# Side-chain replacements in an antibody against a Paenibacillus DUF4287 protein

The target is a DUF4287 domain-containing protein from Paenibacillus.

Target sequence: MANTEEPRSYESRDIQVLSSIKPSEWTAIELKYHHKSMSELAPWLNEQGTYMHGQIIQEIERRGGLTL

Starting antibody Fv, numbered sequentially along each chain: VH: QVQLPESGPRLVKPSETLSLTCSVSGESITSRLRVYTWIRQHPGKGLEWIGNIILSISQNYSPSLKTRLTISIDTSKNQFYLRLNSATAADTAVYYCARFTGWYDDDTGELKEKQVWGQGTTVTVSS VL: DIVMTQSPLSLPVTPGEPASISCRSSQSLLDSSGYNWLDWYLQKPGQSPQLLIYLASNRASGVPDRFSGSGSGTYFTLKISRVEAEDVGVYYCMQIVQKPATFGQGTKVEIK

Computed backbone of the complex, before any changes:
């Protein structure tokens, strides 16, 4: 039934923990996931949320985009 | 299935704090970024957005209520809350909690999750 | 605040007839990505509101295809091709392009 346990190396840290950490220290999986999530919630983001989304986008661009 | 029952005192005296709880069942409030929302409906009137919370990422409050309003979340209890200080008769309404969604499938454009509303709770502010 | 103005406010109908409700916004609801952030809700008597249409023209899951939404910018229309008795209630448009999110005044649809 549940014989597909995946490695924990791809697991995303809690966003509440990540929000206190600079995006330069996030994994590519975390950057991709939260960029997508915040893009889909954009009308509901306040100034703080929009700034955080901008920092995520800047880090993606600094890494040359996400290839995965 | 996801359910969002509202609870709290149904009668509040003027100048006291109106406090409501939305209990989220059928989903973890932390599993994804979601828009947990409070909306109210005055007697015989239309709908009024009060505010929303997205975990620690964003809080938005109606400007007309902002000075009296706090929306908060307790992830360990899977609940979010409404506090409205200095209640007046104008705060008499049916209060709804809801999970709004901007979450849609990039490939199909369809909403990934349905919007969910609580059943509503009537709060009367009266002497 | 973006003011949402619905017309008509009261709409008596006979089952089987078409119905049309308009919603006008004081500012454009079109975002830079080409989306119109306009939703339509139905509140049936004694019930919580339910989403009918999102992003101006998309039917929510489980909503019959007799409901359709159209419009862009500042003028939007909800159409019911053939009203059924179960369609009675109050219809609201809502914008979420800017905060505070705001609703129209509501259109009461009832059987005459």

None of these binders was made or tested; all structures and outcomes are computed predictions.

## Trial 1: Light-chain K99P

With light-chain K99P, engagement with the target likely remained steady relative to the current lead, here the starting design. Lysine had hydrogen-bonded to the backbone of target Pro43 and Leu45. Proline, which has no donor, only grazed them, suggesting that those bonds were dispensable.

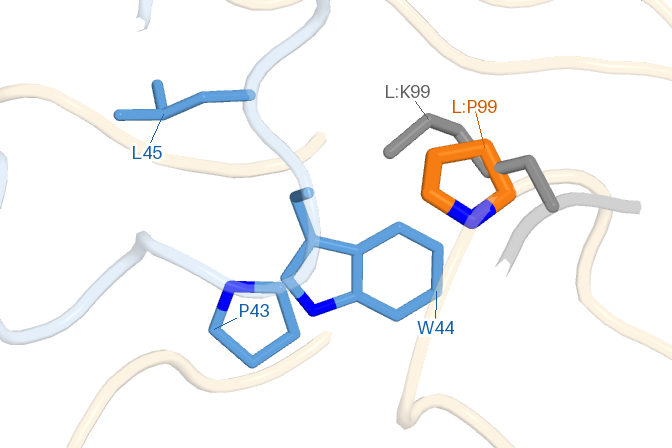
Light-chain K99P near target Pro43, Trp44 and Leu45, with the old side chain gray, the new one orange and target residues blue. Here and below, any dashes link polar atoms that lie close in one sampled model; the text goes by what most predictions agree on, which may be fewer bonds.

## Trial 2: Heavy-chain N52Y

Heavy-chain N52Y brought no predicted change from the current lead. Like asparagine, tyrosine in this CDR-H2 position rested against target Trp44, and it added a hydrogen bond to that residue's backbone. Losses elsewhere may have offset this: heavy-chain Trp49 and Asn60 lost their Trp44 contacts, and heavy-chain Asp106 its salt bridge to target Lys36.

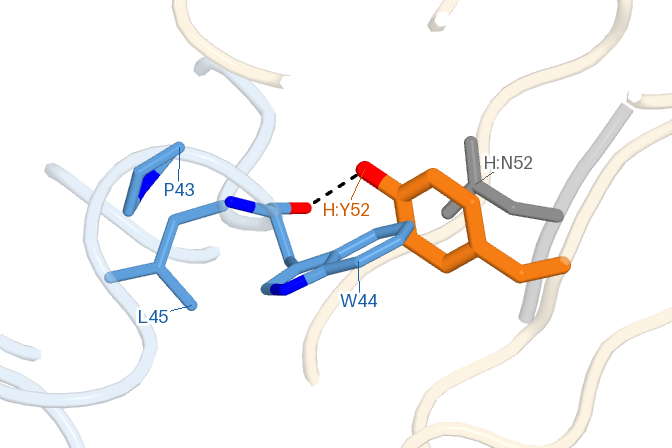
Heavy-chain N52Y beside target Pro43, Trp44 and Leu45.

## Trial 3: Heavy-chain W103F

The complex bearing heavy-chain W103F was likely no tighter or looser than the current lead's. The CDR-H3 tryptophan had only brushed target Tyr33, Ser37 and Glu40. The smaller ring settled against Glu40, but a nonpolar ring probably has little to offer an acidic residue.

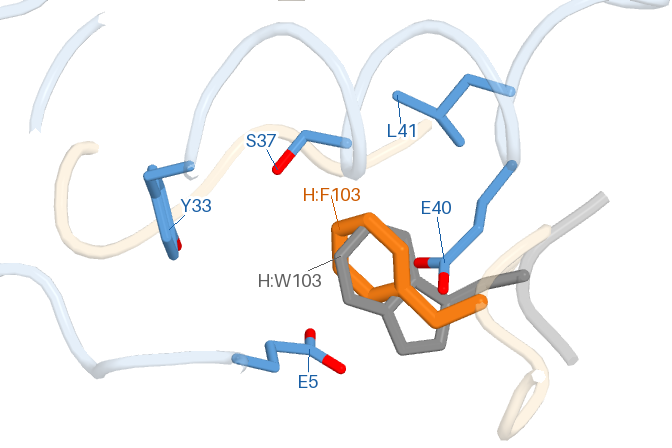
Heavy-chain W103F with target Glu5, Tyr33, Ser37, Glu40 and Leu41.

## Trial 4: Light-chain W37V

Light-chain W37V left an equally good binder in the prediction. The CDR-L1 tryptophan had lain against target Pro43, whereas the short valine made no consistent contact. Light-chain Ile96 picked up Pro43 instead, perhaps compensating.

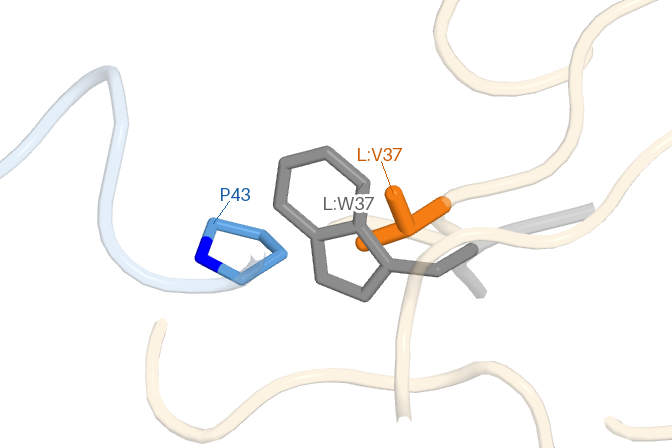
Light-chain W37V near target Pro43.

## Trial 5: Heavy-chain R34S/I54V

The heavy-chain R34S/I54V variant's predicted engagement held steady. Position 34 only skimmed target Leu41 with either residue, while shortening Ile54 weakened its contact with target Leu41 and Trp44. Heavy-chain Val35 gained contact with Leu41, possibly filling in. Heavy-chain Asp106 traded its salt bridge to target Lys36 for contacts with target Arg8 and Tyr10.

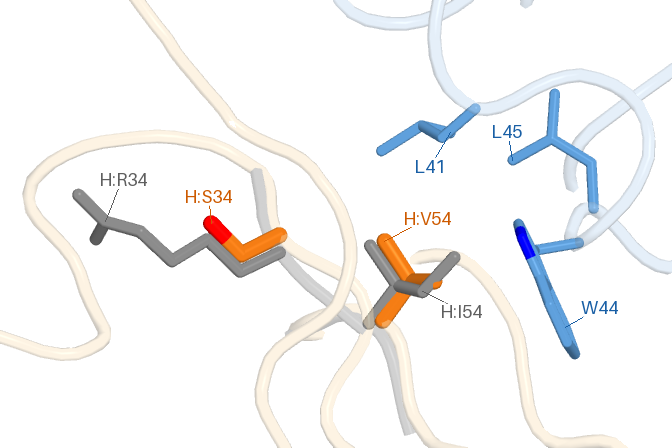
Heavy-chain R34S/I54V with target Leu41, Trp44 and Leu45.

## Trial 6: Heavy-chain W103E

Heavy-chain W103E was computed to make no difference against the current lead. Glutamate hardly reached target Glu40, which may have spared it charge repulsion. Neighboring heavy-chain Tyr104 gained backbone hydrogen bonds to target Lys36 and Glu40. Tolerance of both a ring and an acid suggested that position 103 contributed little.

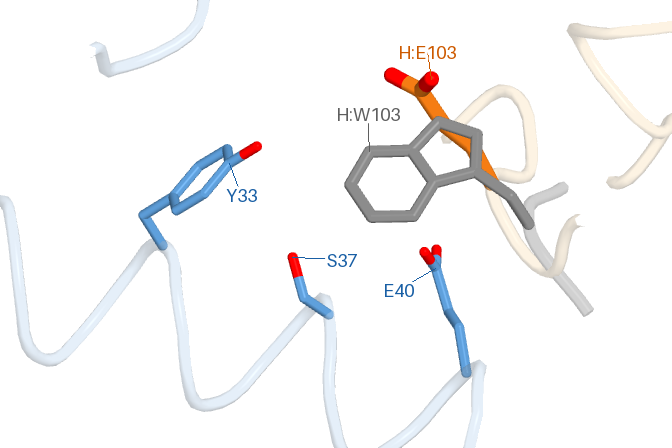
Heavy-chain W103E with target Tyr33, Ser37 and Glu40.

## Trial 7: Heavy-chain N52W

With heavy-chain N52W, the complex was likely about as tight as before. Like tyrosine, tryptophan kept the contact with target Trp44 and hydrogen-bonded to its backbone. Heavy-chain Ile57 also gained a backbone hydrogen bond with target Gly49, while heavy-chain Ser58 lost packing against target Asn46. Position 52 apparently accepted large rings without rewarding them.

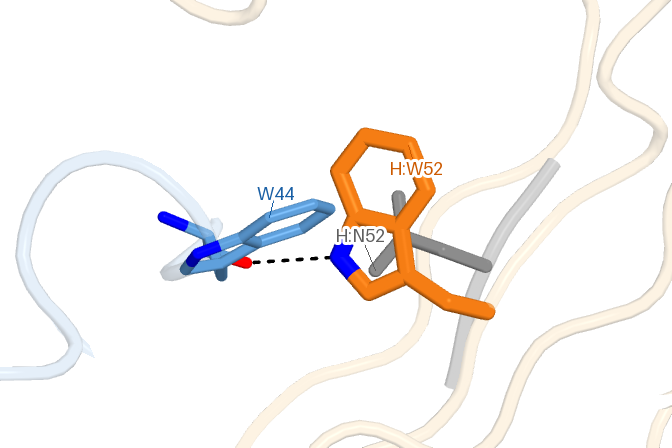
Heavy-chain N52W beside target Trp44.

## Trial 8: Heavy-chain S56T

Heavy-chain S56T left the binder's expected strength unchanged. Serine had sat at the fringe of target Gln16, Ser19 and Gln48. Threonine hydrogen-bonded to Gln48 through its backbone, but a peripheral bond may gain little over bonding to water.

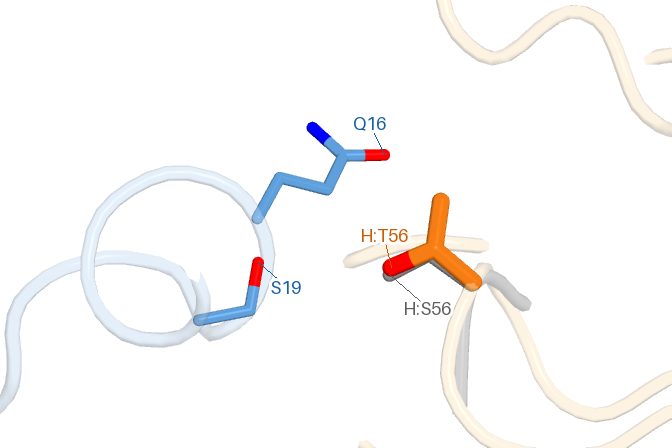
Heavy-chain S56T near target Gln16 and Ser19.

## Trial 9: Light-chain I96V

Engagement likely stayed level with light-chain I96V. Both branched, nonpolar residues met target Trp44 from CDR-L3, so isoleucine's extra carbon seemed unnecessary. The replacement was set aside, like those before it.

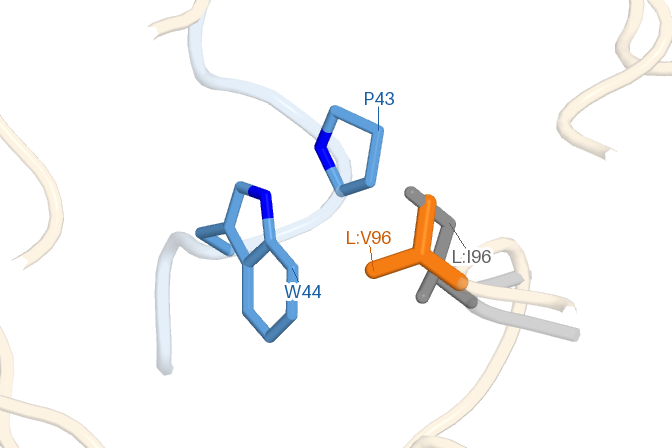
Light-chain I96V with target Pro43 and Trp44.

## Trial 10: Heavy-chain N60S/light-chain W37R

Heavy-chain N60S/light-chain W37R was a predicted improvement, and the pair became the current lead. Serine preserved asparagine's hydrogen bond to the backbone of target Trp44, and arginine, with its long aliphatic stem, preserved tryptophan's contact with target Pro43. Heavy-chain Asn52 gained a bond to the Trp44 backbone, while heavy-chain Ser58 lost packing against target Asn46. These modest shifts did not clearly explain the gain, and neither replacement could be credited alone.

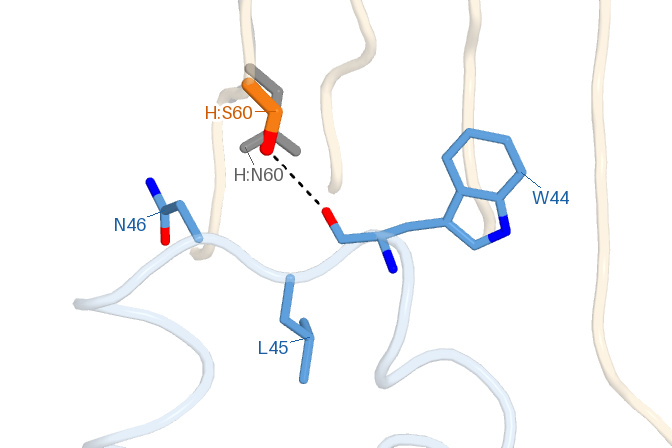
Heavy-chain N60S with target Trp44, Leu45 and Asn46.

## Trial 11: Heavy-chain S56G/light-chain R37Y

The complex bearing heavy-chain S56G/light-chain R37Y was likely no different in strength from the current lead's. Glycine replaced serine's glancing contacts with a backbone hydrogen bond to target Ser19, and tyrosine took over arginine's place against target Pro43. Both positions appeared permissive, though opposing effects could have canceled. The lead kept heavy-chain Ser56 and light-chain Arg37.

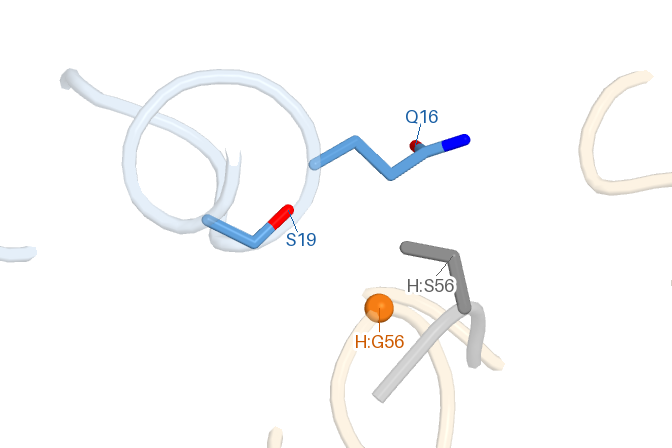
Heavy-chain S56G near target Gln16 and Ser19.

## Trial 12: Heavy-chain G102S

Heavy-chain G102S gave a stronger predicted binder and was carried forward. Glycine had scarcely met target Glu40 and Leu41, whereas serine nestled against Glu40. In CDR-H1, heavy-chain Arg32 gained a salt bridge to Glu40 and contact with target Pro7, although heavy-chain Glu27 came near the like-charged target Glu6. A small side chain may have both filled a gap and steadied CDR-H3, since serine permits fewer backbone conformations than glycine.

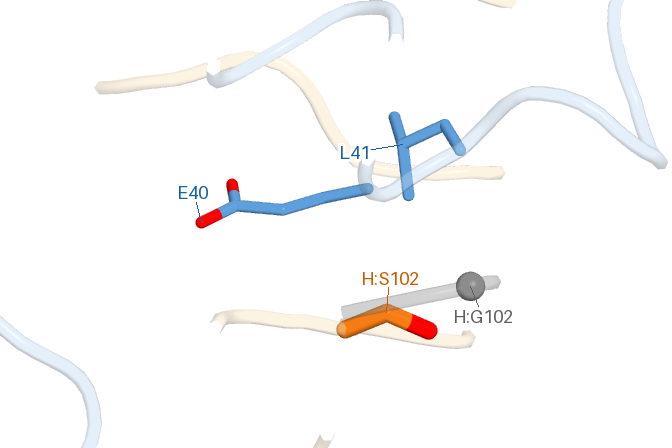
Heavy-chain G102S beside target Glu40 and Leu41.

## Trial 13: Heavy-chain L33W/F100M

With heavy-chain L33W/F100M, engagement likely faded, and the pair was dropped. Leu33 had by now shifted against target Ser37; tryptophan instead reached the hydrophobic patch of target Ile15, Met38 and Met52. Methionine kept Phe100's contact with target Trp44, but without an aromatic ring. Heavy-chain Arg32 lost target Pro7, and heavy-chain Arg34 lost a salt bridge to target Glu6. Either a displaced CDR-H1 or a poorer fit against Trp44 could have been responsible.

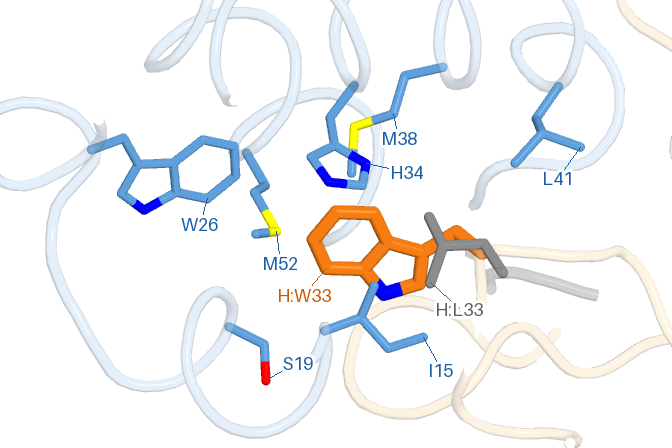
Heavy-chain L33W with target residues including Ile15, His34, Met38, Leu41 and Met52.

## Trial 14: Heavy-chain L111R

Heavy-chain L111R was a predicted regression from the current lead and was not kept. Leucine had rested against target Glu40. Despite its complementary charge, arginine hydrogen-bonded to that residue's backbone and formed no salt bridge. Heavy-chain Ser102 exchanged its packing against Glu40 for a bond to the backbone, and heavy-chain Tyr104 lost target Ser39. The longer, charged side chain may have unsettled the fit of CDR-H3.

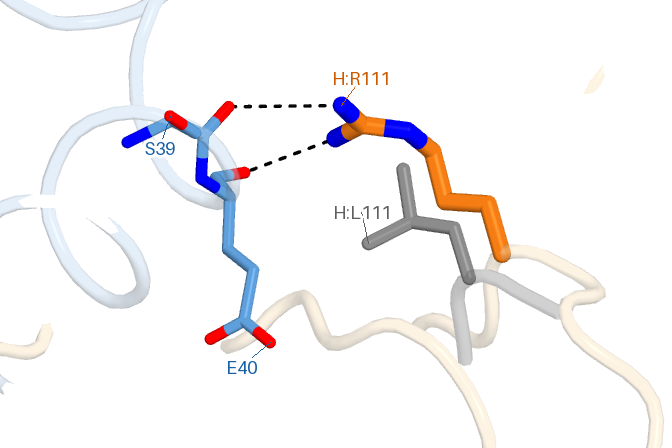
Heavy-chain L111R beside target Ser39 and Glu40.

## Trial 15: Heavy-chain L55Y

The complex bearing heavy-chain L55Y was likely looser than the current lead's, so leucine stayed. It had only brushed target Ile15, while tyrosine pressed against Ile15 and hydrogen-bonded to target Asp14 and Gln16. Meanwhile, heavy-chain Arg32 moved from target Pro7 toward Tyr33 and Ser37, and heavy-chain Arg34 lost its salt bridge to target Glu6. The ring may have gained its local contacts at the expense of the wider fit.

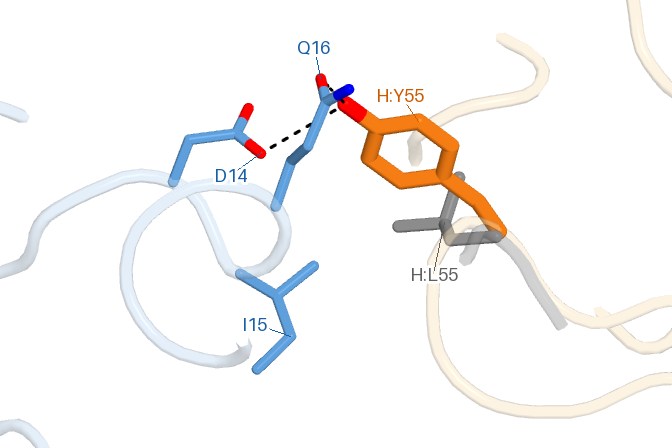
Heavy-chain L55Y with target Asp14, Ile15 and Gln16.

## Trial 16: Heavy-chain W103T

Heavy-chain W103T left an equally good predicted binder, and the lead was unchanged. Tryptophan now lay along target Thr4 through Pro7, whereas threonine contacted target Glu40. Position 103 again seemed tolerant. The salt bridge from heavy-chain Arg34 to target Glu6 vanished here too, so its loss alone probably did not explain trials 13 and 15.

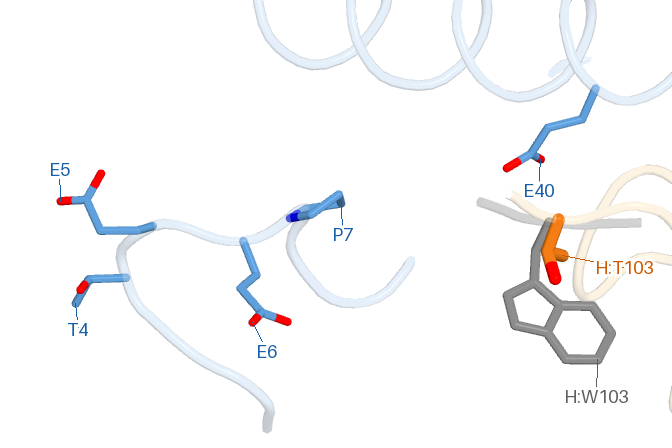
Heavy-chain W103T with target Thr4, Glu5, Glu6, Pro7 and Glu40.

## Trial 17: Heavy-chain I57V

With heavy-chain I57V, engagement likely intensified, and the replacement was kept. Valine retained isoleucine's contacts with target Ile15, Met38 and Met52 and added a backbone-to-backbone hydrogen bond with target Gly49. Heavy-chain Leu33 shifted from target Ser37 to Ile15 and His34. The Gly49 bond had appeared without benefit in trial 7, so the gain may have owed more to the smaller side chain letting both loops settle against the hydrophobic patch.

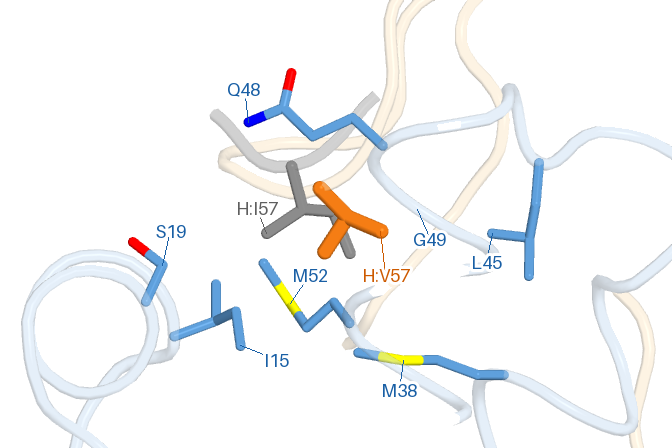
Heavy-chain I57V with target residues including Ile15, Met38, Leu45, Gly49 and Met52.

## The final design

The best design combined heavy-chain I57V/N60S/G102S with light-chain W37R. It was predicted to bind far better than the starting design, with a confidently modelled interface.

Final sequence: VH: QVQLPESGPRLVKPSETLSLTCSVSGESITSRLRVYTWIRQHPGKGLEWIGNIILSVSQSYSPSLKTRLTISIDTSKNQFYLRLNSATAADTAVYYCARFTSWYDDDTGELKEKQVWGQGTTVTVSS VL: DIVMTQSPLSLPVTPGEPASISCRSSQSLLDSSGYNRLDWYLQKPGQSPQLLIYLASNRASGVPDRFSGSGSGTYFTLKISRVEAEDVGVYYCMQIVQKPATFGQGTKVEIK

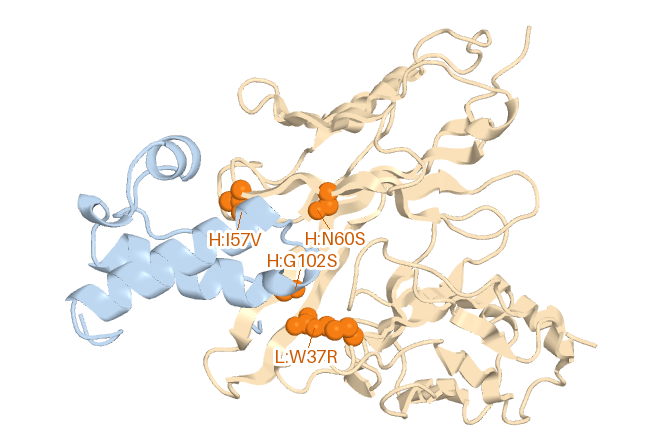
The whole final complex, with the target pale blue, the binder pale orange and side chains that differ from the start as orange spheres.

## What this target wants from a binder

The predictions favor a nonpolar surround for target Trp44, supplied by heavy-chain Val35, Trp49, Ile54 and Phe100 and light-chain Ile96. Beside it, the target backbone from Pro43 to Asn46 accepts hydrogen bonds from polar residues such as heavy-chain Ser58. At the patch formed by target Ile15, Met38 and Met52, they favor compact aliphatic side chains: valine at heavy-chain 57, with leucines at 33 and 55.

Around target Glu40, the favored arrangement is a small serine at heavy-chain 102, leucine at 111 and a salt bridge from heavy-chain Arg32. Heavy-chain Arg34 and Arg99 pair with target Glu5 in the final model, although contacts with this N-terminal stretch shifted between designs and are less certain.

Heavy-chain 52, 56 and 103 and light-chain 37, 96 and 99 appeared tolerant. The predictions argue against heavy-chain L55Y, L111R and the L33W/F100M pair, and more broadly against adding bulk or charge for a local contact without checking how the neighboring loops respond.